# Designing a minibinder against a STAS/SEC14 domain-containing protein

## The target and its site

The target is a STAS/SEC14 domain-containing protein from Bacillaceae, and the sequence shown may be one domain of it. The binder is an 88-residue minibinder built from four helices. Every structure and every binding outcome described here is computed; none is measured.

Target sequence: MMLEILNSRDPSTVVVSFAGKATKEDAERLDKHVQVQFKEDEKFNVLAFINDIDGTNFSGIINGFKVDIKRWNQFNKFAVITEMELAGNLASLANYLPGIRVKYFKPFEEEDAWSWILAEGEPE

Starting design: MKKLKKSLLKVIKDYFKDLKKKVEEAKGEDAEELPKDIDEIMKELENMIKNADSEGLGSLIQIKLLRIAVFTKDEKFVERFKKVAKAN

Predicted starting complex, target first:
Amino acid sequence: MMLEILNSRDPSTVVVSFAGKATKEDAERLDKHVQVQFKEDEKFNVLAFINDIDGTNFSGIINGFKVDIKRWNQFNKFAVITEMELAGNLASLANYLPGIRVKYFKPFEEEDAWSWILAEGEPE
Amino acid sequence: MKKLKKSLLKVIKDYFKDLKKKVEEAKGEDAEELPKDIDEIMKELENMIKNADSEGLGSLIQIKLLRIAVFTKDEKFVERFKKVAKAN
């Protein structure tokens, strides 16, 4: 189980760290944290450190999608902080997709991620 | 936008059909419960994509790509999404 929920400098932003294997229990712990911290009509941001993921199982994939669907209307901004090359491929995709509430950052860009999350108004 | 939504729905539906097949072939406890969950997820994602505005669609796609690409390491799926996005 490789989800850690970290202290956040902003009460409206959930800070998480993923490493190793993502599981069903990881999805459930995140959902429960959000349920405790936010009302159903409150939006929140996510700042996620993603390192050395060893994959997931079928139950982890499916329960992750369940949380995404359940919380979709509450999501505001997603900042992803990672060294993974695949995330760079995802970042290049933003050049072709309309509207962006998800942004990718390298670890040395952590303060840029916070600046983006805390900015008022529309995402860039 | 309507064309992009249709193309993206096809890619996502193909992914979940393949996932469902893999779950059923694995023949564990998951083979009985997860196919139903997959069907429900497909229906909900279809509704979300159909109702999404431009910003919502981009964000939905990126969150799904993040989960698929990073947690499953499925680079083929990411490349297929890239081709669809560039074509529109």

The target's site is largely greasy. One helix offers Phe58, Ile61, Ile62, Phe65, Ile69 and Trp72, with the charged Lys66 and Asp68 among them. A second helical stretch adds Leu86, Leu90, Leu93 and Tyr96. Between and beneath these lie strand residues such as Ile50, Phe78, Val80 and Val102, and a loop running from Leu97 to Arg101.

In the starting design, binder helices 1 and 2 cover the first target helix with residues such as Leu19, Leu34, Ile38, Ile41 and Met48. Binder helix 3 lies across the middle of the site, where Ile63, Leu65, Leu66 and Val70 meet nonpolar target residues. Charge pairs sit among these contacts: binder Asp37 with target Lys66, and binder Lys64 and Arg67 with target Asp68. Helix 4 reaches the target's Leu90, Leu93 and Tyr96.

## Design 1: Ile61 to Tyr and Phe71 to Asn

As a result of Ile61 to Tyr and Phe71 to Asn, predicted affinity toward the target is largely lost. The starting design remains the best design so far. Both residues are in binder helix 3. Ile61 touches target Leu97, while Phe71 fills a pocket lined by target Phe18, Ala22, Ile53 and Thr56, and its backbone hydrogen-bonds with that of Thr56. The model cannot place the altered binder reliably, so the new contacts are unknown. A likely reason is that polar asparagine replaces a large aromatic ring among mostly nonpolar neighbors, though the two substitutions are not separated.

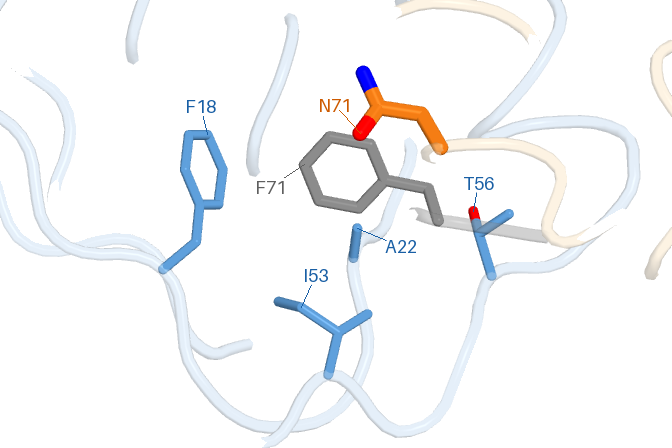
Phe71 to Asn laid onto the earlier design's pose, with the old side chain in gray, the new one in orange, and target Phe18, Ala22, Ile53 and Thr56 in blue. Each close-up shows one of several predicted models, with close polar atoms joined by dashes; the text goes by what most predictions agree on, which may be fewer bonds.

## Design 2: Met48 to Leu and Leu65 to Ile

With Met48 to Leu and Leu65 to Ile, binding is predicted to come out about equal to the best design so far, and neither substitution is kept. Met48, in helix 2, touches target Ile69 and Trp72, and Leu48 does the same. Leu65, in helix 3, meets target Leu90 and Leu93, as does Ile65. Both swaps exchange one nonpolar side chain for another of similar size, which probably explains the small effect. Elsewhere, binder Glu55 gains a salt bridge with target Arg101, while the Ser59 side chain loses its hydrogen bond to the Arg101 backbone.

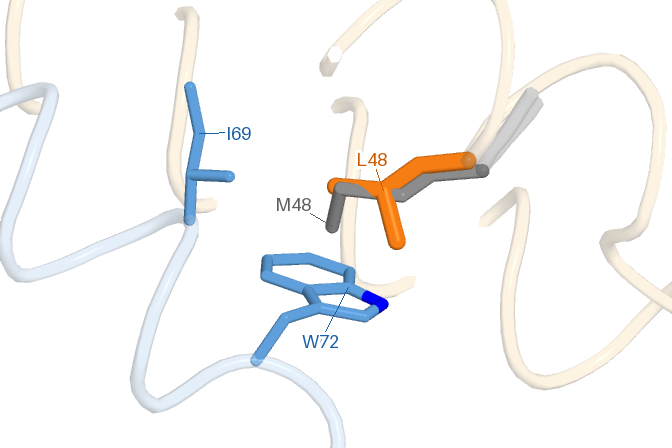
Met48 to Leu beside target Ile69 and Trp72.

## Design 3: Gly56 to Ala and Lys64 to Arg

A change is made to the binder: Gly56 to Ala and Lys64 to Arg, both in helix 3. The predicted outcome for binding is no change, and the starting design is retained. Residue 56 makes only marginal contact with target Trp72, before and after. Lys64 lies against target Phe65 and forms a salt bridge with target Asp68; Arg64 keeps both. Since arginine carries the same positive charge as lysine, the preserved pairing is unsurprising.

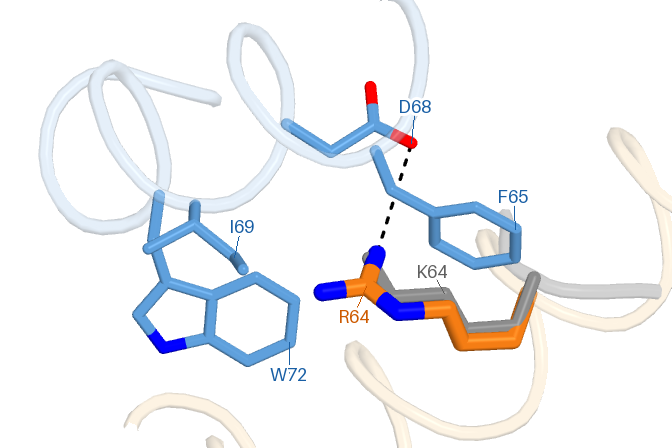
Lys64 to Arg near target Phe65, Asp68, Ile69 and Trp72.

## Design 4: Leu60 to Gln and Ala69 to Leu

As a result of Leu60 to Gln and Ala69 to Leu, affinity toward the target is neither gained nor lost, according to the prediction. Neither substitution moves forward. Both positions are in helix 3. Leu60 touches target Trp72, and Gln60 still does. Ala69 meets target Leu86 and Leu90; the larger Leu69 keeps Leu86 but trades Leu90 for Asn89. Around them, the side chain of binder Gln62 gains a hydrogen bond to the Val102 backbone while that of Ser59 loses one to the Arg101 backbone. These mixed shifts may roughly cancel.

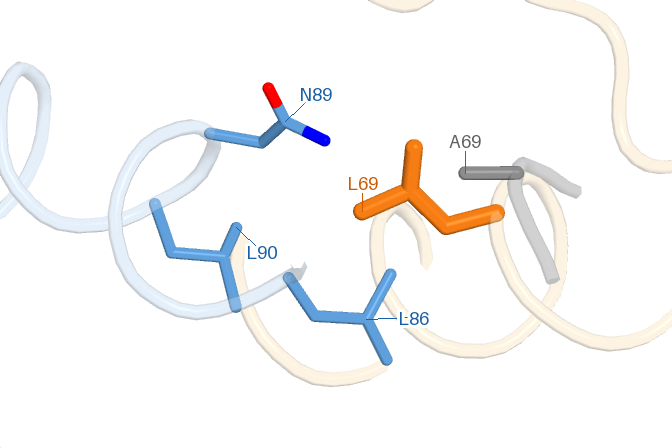
Ala69 to Leu beside target Leu86, Asn89 and Leu90.

## Design 5: Glu55 to Leu and Phe71 to Trp

With Glu55 to Leu and Phe71 to Trp, binding is predicted to come out far weaker than for the best design so far, which is unchanged. Glu55, at the start of helix 3, touches target Gly99 and Arg101. Phe71, near the helix's other end, occupies the pocket around target Phe18, Ala22, Ile53 and Thr56. No reliable placement is found for the new side chains. Tryptophan is bulkier than phenylalanine and may not fit that pocket, but the loss of Glu55's negative charge near Arg101 could also contribute.

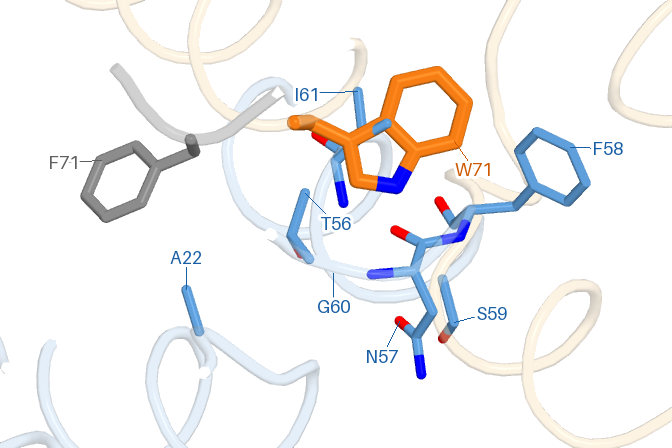
Phe71 to Trp laid onto the earlier design's pose, near target Ala22, Thr56, Phe58 and Ile61.

## Design 6: Lys22 to Glu and Lys86 to Asp

A change is made to the binder: Lys22 to Glu in helix 1 and Lys86 to Asp in helix 4. The modelled outcome for binding is no change, so both lysines stay. Lys22 rests against target Phe58, and Glu22 does too, despite its reversed charge. Lys86 touches target Tyr96, whereas the shorter Asp86 has no lasting contact. Neither lysine has a charged partner on the target, which may be why reversing the charges costs so little.

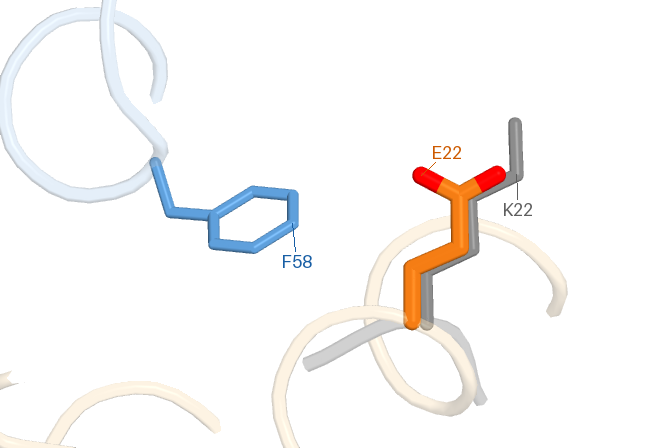
Lys22 to Glu beside target Phe58.

## Design 7: Glu55 to Tyr and Ala85 to Tyr

As a result of Glu55 to Tyr and Ala85 to Tyr, affinity toward the target is predicted to be lost. The starting design is still the best so far. Glu55 touches target Gly99 and Arg101; Ala85, in helix 4, sits against target Tyr96 and Leu97. The model gives no dependable position for either tyrosine. Ala85 is a small residue in direct contact with the target, so a bulky ring there may crowd the interface. The result cannot be assigned to one substitution.

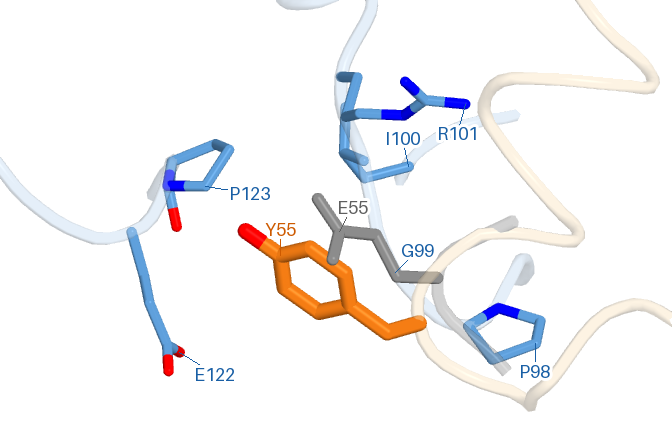
Glu55 to Tyr laid onto the earlier design's pose, near target Pro98, Gly99, Ile100 and Arg101.

## Design 8: Glu32 to Lys and Leu60 to Ile

With Glu32 to Lys and Leu60 to Ile, binding is expected to come out about equal to the best design so far, and the substitutions are set aside. Residue 32, in helix 2, has no lasting target contact as either glutamate or lysine. Leu60 touches target Trp72, and Ile60 retains that contact. Isoleucine is as nonpolar as leucine and similar in size, which fits the flat result. The one loss elsewhere is between binder Ala69 and target Leu86.

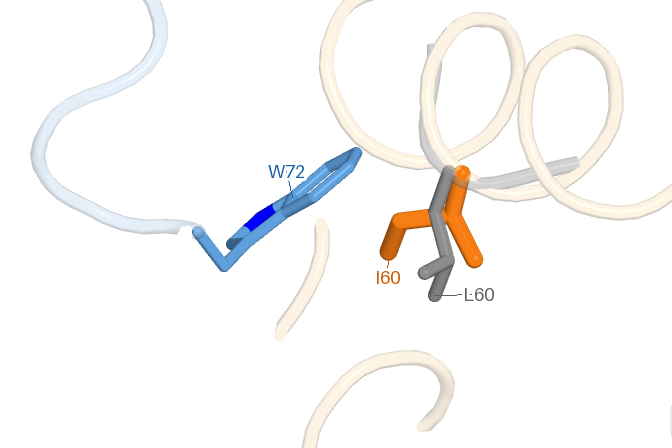
Leu60 to Ile beside target Trp72.

## Design 9: Ile38 to Tyr and Gln62 to Arg

A change is made to the binder: Ile38 to Tyr in helix 2 and Gln62 to Arg in helix 3. The predicted outcome for binding is a decline, and the starting design holds its place. Ile38 touches target Ile62, and Gln62 touches target Val102. Neither new side chain can be placed with confidence. One plausible problem is that Arg62 brings positive charge close to target Arg101, but Tyr38 is also much larger than the isoleucine it replaces, and the pair is not separated.

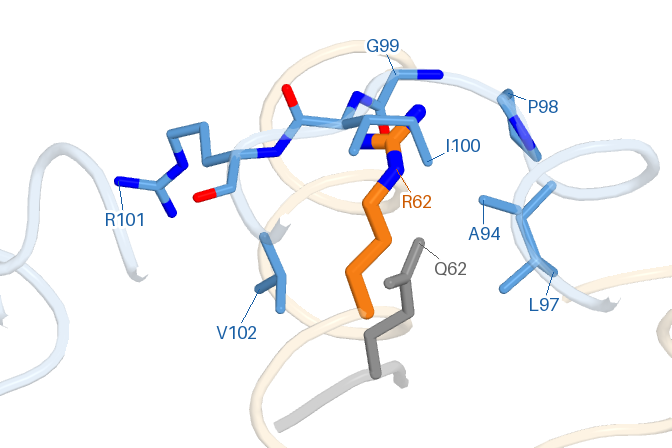
Gln62 to Arg laid onto the earlier design's pose, near target Ala94, Leu97, Arg101 and Val102.

## Design 10: Leu4 to Arg and Leu34 to Phe

As a result of Leu4 to Arg and Leu34 to Phe, affinity toward the target is largely lost in the prediction. Neither substitution is carried forward. Leu4, in helix 1, only grazes target Pro98. Leu34, in helix 2, has a fuller role, touching target Phe58 and Ile62. The altered binder has no trustworthy placement, so its contacts cannot be compared. Phenylalanine is still nonpolar, so if position 34 is responsible, size is the likelier difficulty.

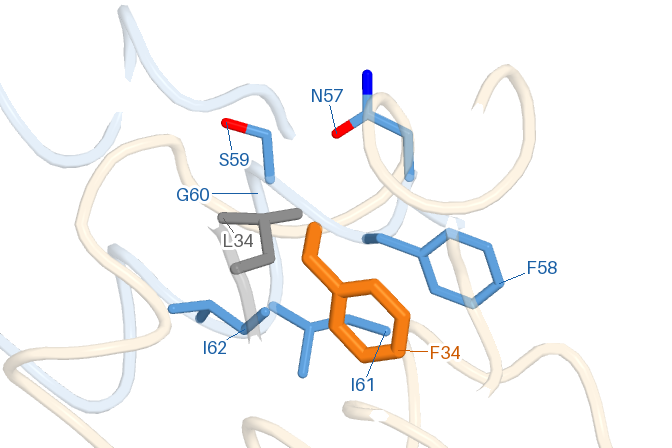
Leu34 to Phe laid onto the earlier design's pose, near target Phe58, Ile61 and Ile62.

## Design 11: Ser59 to Tyr and Gln62 to Ile

With Ser59 to Tyr and Gln62 to Ile, binding is predicted to come out weaker than for the best design so far, which stays in place. In helix 3, Ser59 touches target Arg101 and its side chain hydrogen-bonds to the Arg101 backbone. Gln62, one turn along, meets target Val102. The new side chains have no reliable positions. Replacing small serine with bulky tyrosine may be hard to accommodate here, though the isoleucine could share the blame.

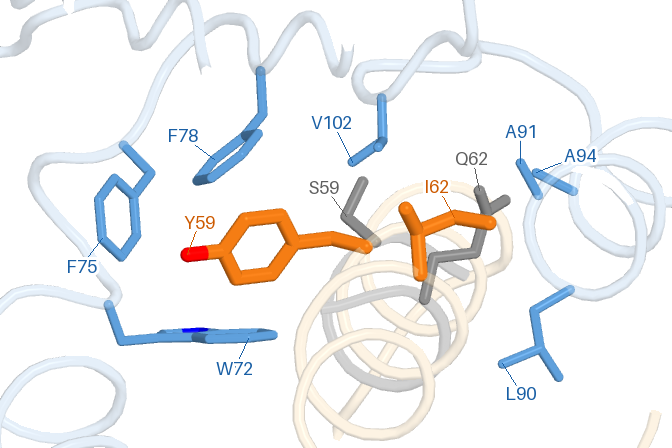
Ser59 to Tyr and Gln62 to Ile near target Trp72, Phe78, Ala94 and Val102.

## Design 12: Val23 to Ala and Ala69 to Asp

A change is made to the binder: Val23 to Ala in helix 1 and Ala69 to Asp in helix 3. The computed outcome for binding is no change, and the starting design is kept. Val23 rests against target Phe58; the smaller Ala23 scarcely reaches it, although binder Ala26 now touches the same phenylalanine. Asp69 keeps the contact with target Leu86 but loses Leu90. A charged side chain against leucine would usually be unfavorable, and the contacts do not fully explain why this pair is tolerated.

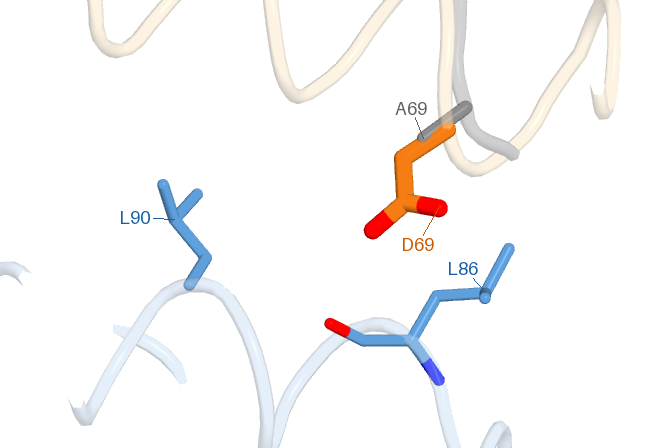
Ala69 to Asp beside target Leu86 and Leu90.

## Design 13: Leu19 to Thr and Leu66 to Gln

As a result of Leu19 to Thr and Leu66 to Gln, affinity toward the target is predicted to be largely lost. The best design so far does not change. Leu19, in helix 1, touches target Phe58 and Ile61. Leu66, in helix 3, is surrounded by target Ile50, Val80 and Leu90. The model finds no reliable arrangement for the replacements. Both substitutions put a more polar side chain against nonpolar target residues, which probably underlies the drop, in shares that remain unknown.

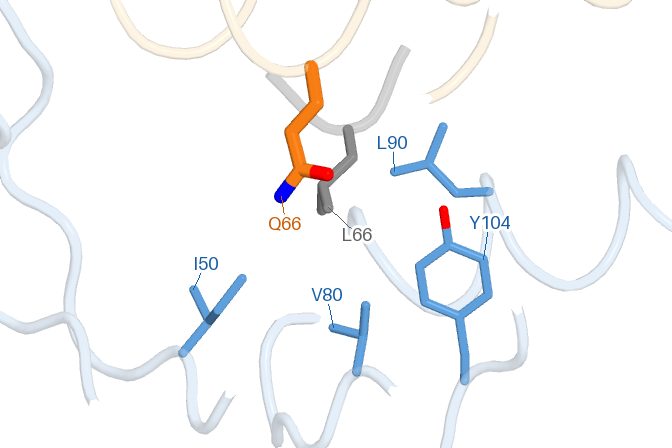
Leu66 to Gln laid onto the earlier design's pose, near target Ile50, Val80, Leu90 and Tyr104.

## Design 14: Glu55 to Lys and Leu60 to Ile

With Glu55 to Lys and Leu60 to Ile, binding is modelled as about equal to the best design so far, and neither substitution is adopted. Glu55 touches target Gly99 and Arg101; Lys55 keeps Gly99 but not Arg101, as might be expected between two positive charges. Ile60 holds the contact with target Trp72. Binder Met48 also loses target Ile69, and Ala69 loses Leu86, yet the prediction barely responds.

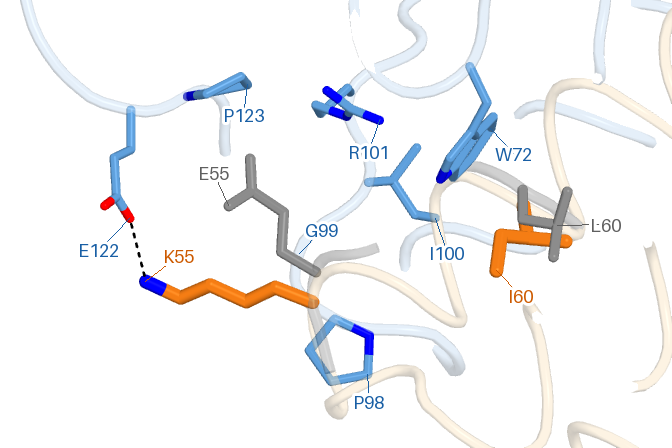
Glu55 to Lys and Leu60 to Ile near target Trp72, Pro98, Gly99 and Arg101.

## Design 15: Lys22 to Phe and Glu55 to Asn

A change is made to the binder: Lys22 to Phe in helix 1 and Glu55 to Asn in helix 3. The predicted outcome for binding is a decline, leaving the starting design as the best so far. Lys22 rests against target Phe58, and Glu55 touches target Gly99 and Arg101. No dependable placement is available for the new pair. Phe22 might have been expected to suit Phe58, one aromatic ring beside another, so the chemistry gives no clear reason for the decline.

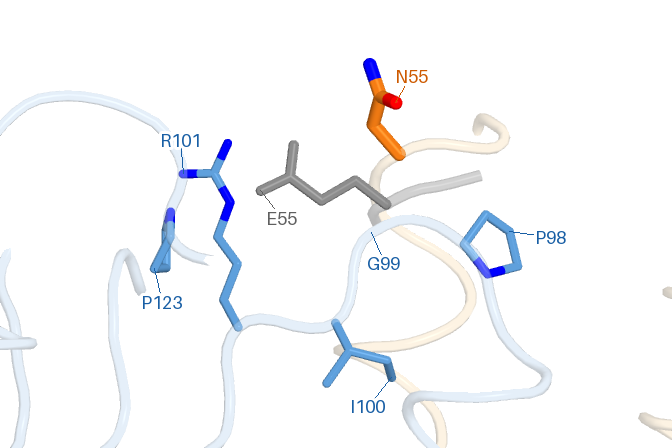
Glu55 to Asn near target Pro98, Gly99, Ile100 and Arg101.

## Design 16: Gln62 to Glu and Leu65 to Ala

As a result of Gln62 to Glu and Leu65 to Ala, predicted affinity toward the target is gained. The improvement is plain, and this becomes the best design so far, with both substitutions carried forward. Glu62 keeps the contact with target Val102. Ala65 gives up most of what Leu65 had, losing target Leu93 and only brushing Leu90. The side chain of binder Arg67 also loses its hydrogen bond to the Gly64 backbone. The contact list therefore does not account for the gain; one possibility is that Glu62 places negative charge near target Arg101.

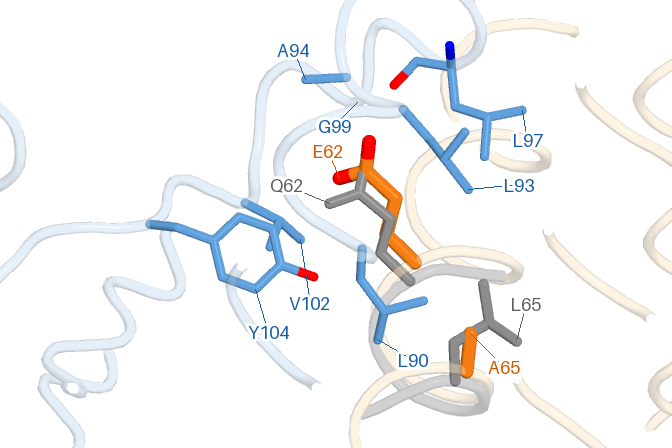
Gln62 to Glu and Leu65 to Ala near target Leu90, Leu93, Ala94 and Val102.

## Design 17: Asp37 to Tyr and Glu62 to Met

With Asp37 to Tyr and Glu62 to Met, binding is predicted to come out far weaker than for the best design so far, so Asp37 and the newly adopted Glu62 both stay. Asp37, in helix 2, touches target Lys66 and forms a salt bridge with it. Glu62 meets target Val102. The variant cannot be placed reliably. Both substitutions remove a negative charge, and tyrosine cannot replace the salt bridge to Lys66, a probable part of the loss.

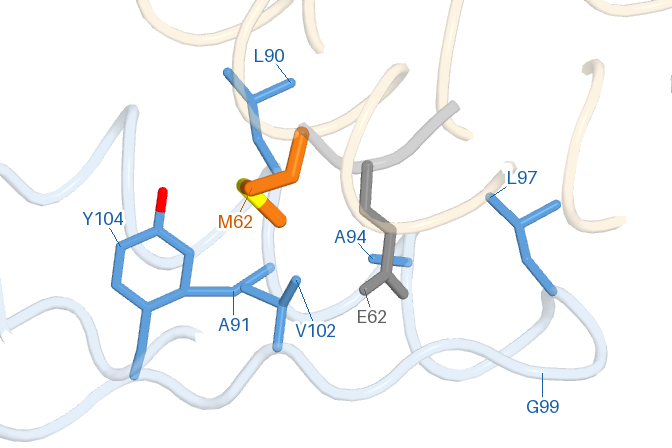
Glu62 to Met near target Leu90, Ala94, Leu97 and Val102.

## Design 18: Glu44 to Ser and Lys64 to Leu

A change is made to the binder: Glu44 to Ser in helix 2 and Lys64 to Leu in helix 3. The predicted outcome for binding is a large improvement, and this becomes the best design so far, keeping both substitutions. Ser44 still touches target Ile69. Leu64 gives up the salt bridge with target Asp68 and only skims Phe65, but binder Arg67 still pairs with Asp68, and its side chain regains the hydrogen bond to the Gly64 backbone. Removing charge beside nonpolar Ile69 and Phe65 may help, though the shares of the two substitutions are unknown.

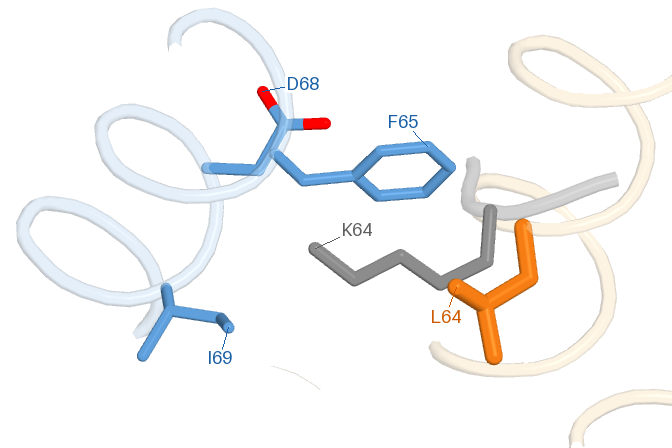
Lys64 to Leu near target Phe65, Asp68 and Ile69.

## Design 19: Val23 to Ala and Leu60 to Phe

As a result of Val23 to Ala and Leu60 to Phe, affinity toward the target is predicted to be lost, and the previous design remains the best so far. Ala23 again scarcely reaches target Phe58. Phe60 still touches target Trp72, and new contacts appear elsewhere, including binder Glu75 and Glu79 with target Asn89. The contacts alone do not explain the decline. Val23 to Ala was tolerated earlier alongside a different partner, so the bulkier Phe60 is a suspect, but not a proven cause.

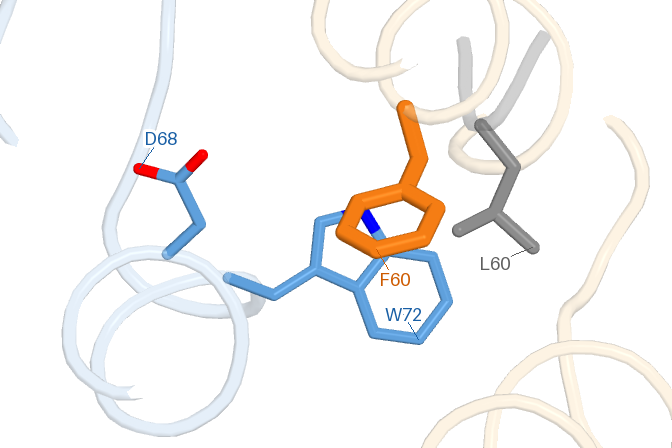
Leu60 to Phe near target Asp68 and Trp72.

## The best design overall

The best design overall carries four substitutions relative to the start: Glu44 to Ser, Gln62 to Glu, Lys64 to Leu and Leu65 to Ala. Its predicted binding is far stronger than that of the starting design, and its modelled interface is confident.

Final design: MKKLKKSLLKVIKDYFKDLKKKVEEAKGEDAEELPKDIDEIMKSLENMIKNADSEGLGSLIEILALRIAVFTKDEKFVERFKKVAKAN

In this model, the Glu62 side chain hydrogen-bonds to the backbone of target Arg101 and Val102, Asp37 still pairs with Lys66, and Arg67 still pairs with Asp68.

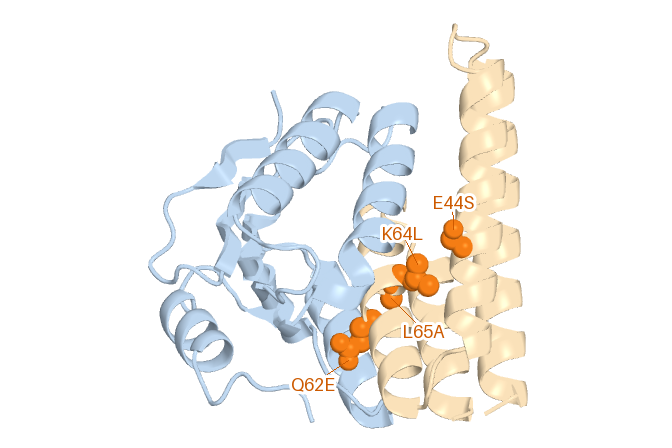
The whole final complex, with the target in pale blue, the binder in pale orange, and the side chains that differ from the start as orange spheres.

## What this target wants from a binder

The predictions favor a mostly nonpolar binder face with a few well-placed charges. Leu19, Leu34, Ile38, Ile41, Leu45 and Met48 cover the target helix from Phe58 to Trp72, while Ile63, Leu66, Val70 and Phe71 serve the middle of the site. Leucine can replace Met48. Putting polar residues at 19 and 66 together, or larger aromatic ones at 34 or 38 alongside another substitution, goes with weaker predicted binding. Position 71 seems to want phenylalanine: both designs that change it do much worse, though each also carries a second substitution.

Charge is favored where it has a partner. Asp37 faces Lys66, and Arg67 faces Asp68. At position 62, glutamate belongs to the improved designs, whereas arginine, isoleucine and methionine all appear in weaker ones, always with a partner change. At position 64, arginine performs like lysine, while leucine arrives with the largest gain, shared with Ser44.

Small residues look sensible at 59 and 85, where tyrosine appears only in weaker designs. Position 65 accepts isoleucine, and its alanine is part of an improvement. Some positions are forgiving: 69 tolerates leucine or aspartate, and 60 tolerates glutamine or isoleucine, with phenylalanine more doubtful. Position 55 accepts lysine, but leucine, tyrosine and asparagine all occur in weaker pairs.

The broader lesson is that counting contacts is not enough. Both predicted improvements give up some contacts, so the predictions favor matching size and charge to the surroundings over simply filling space.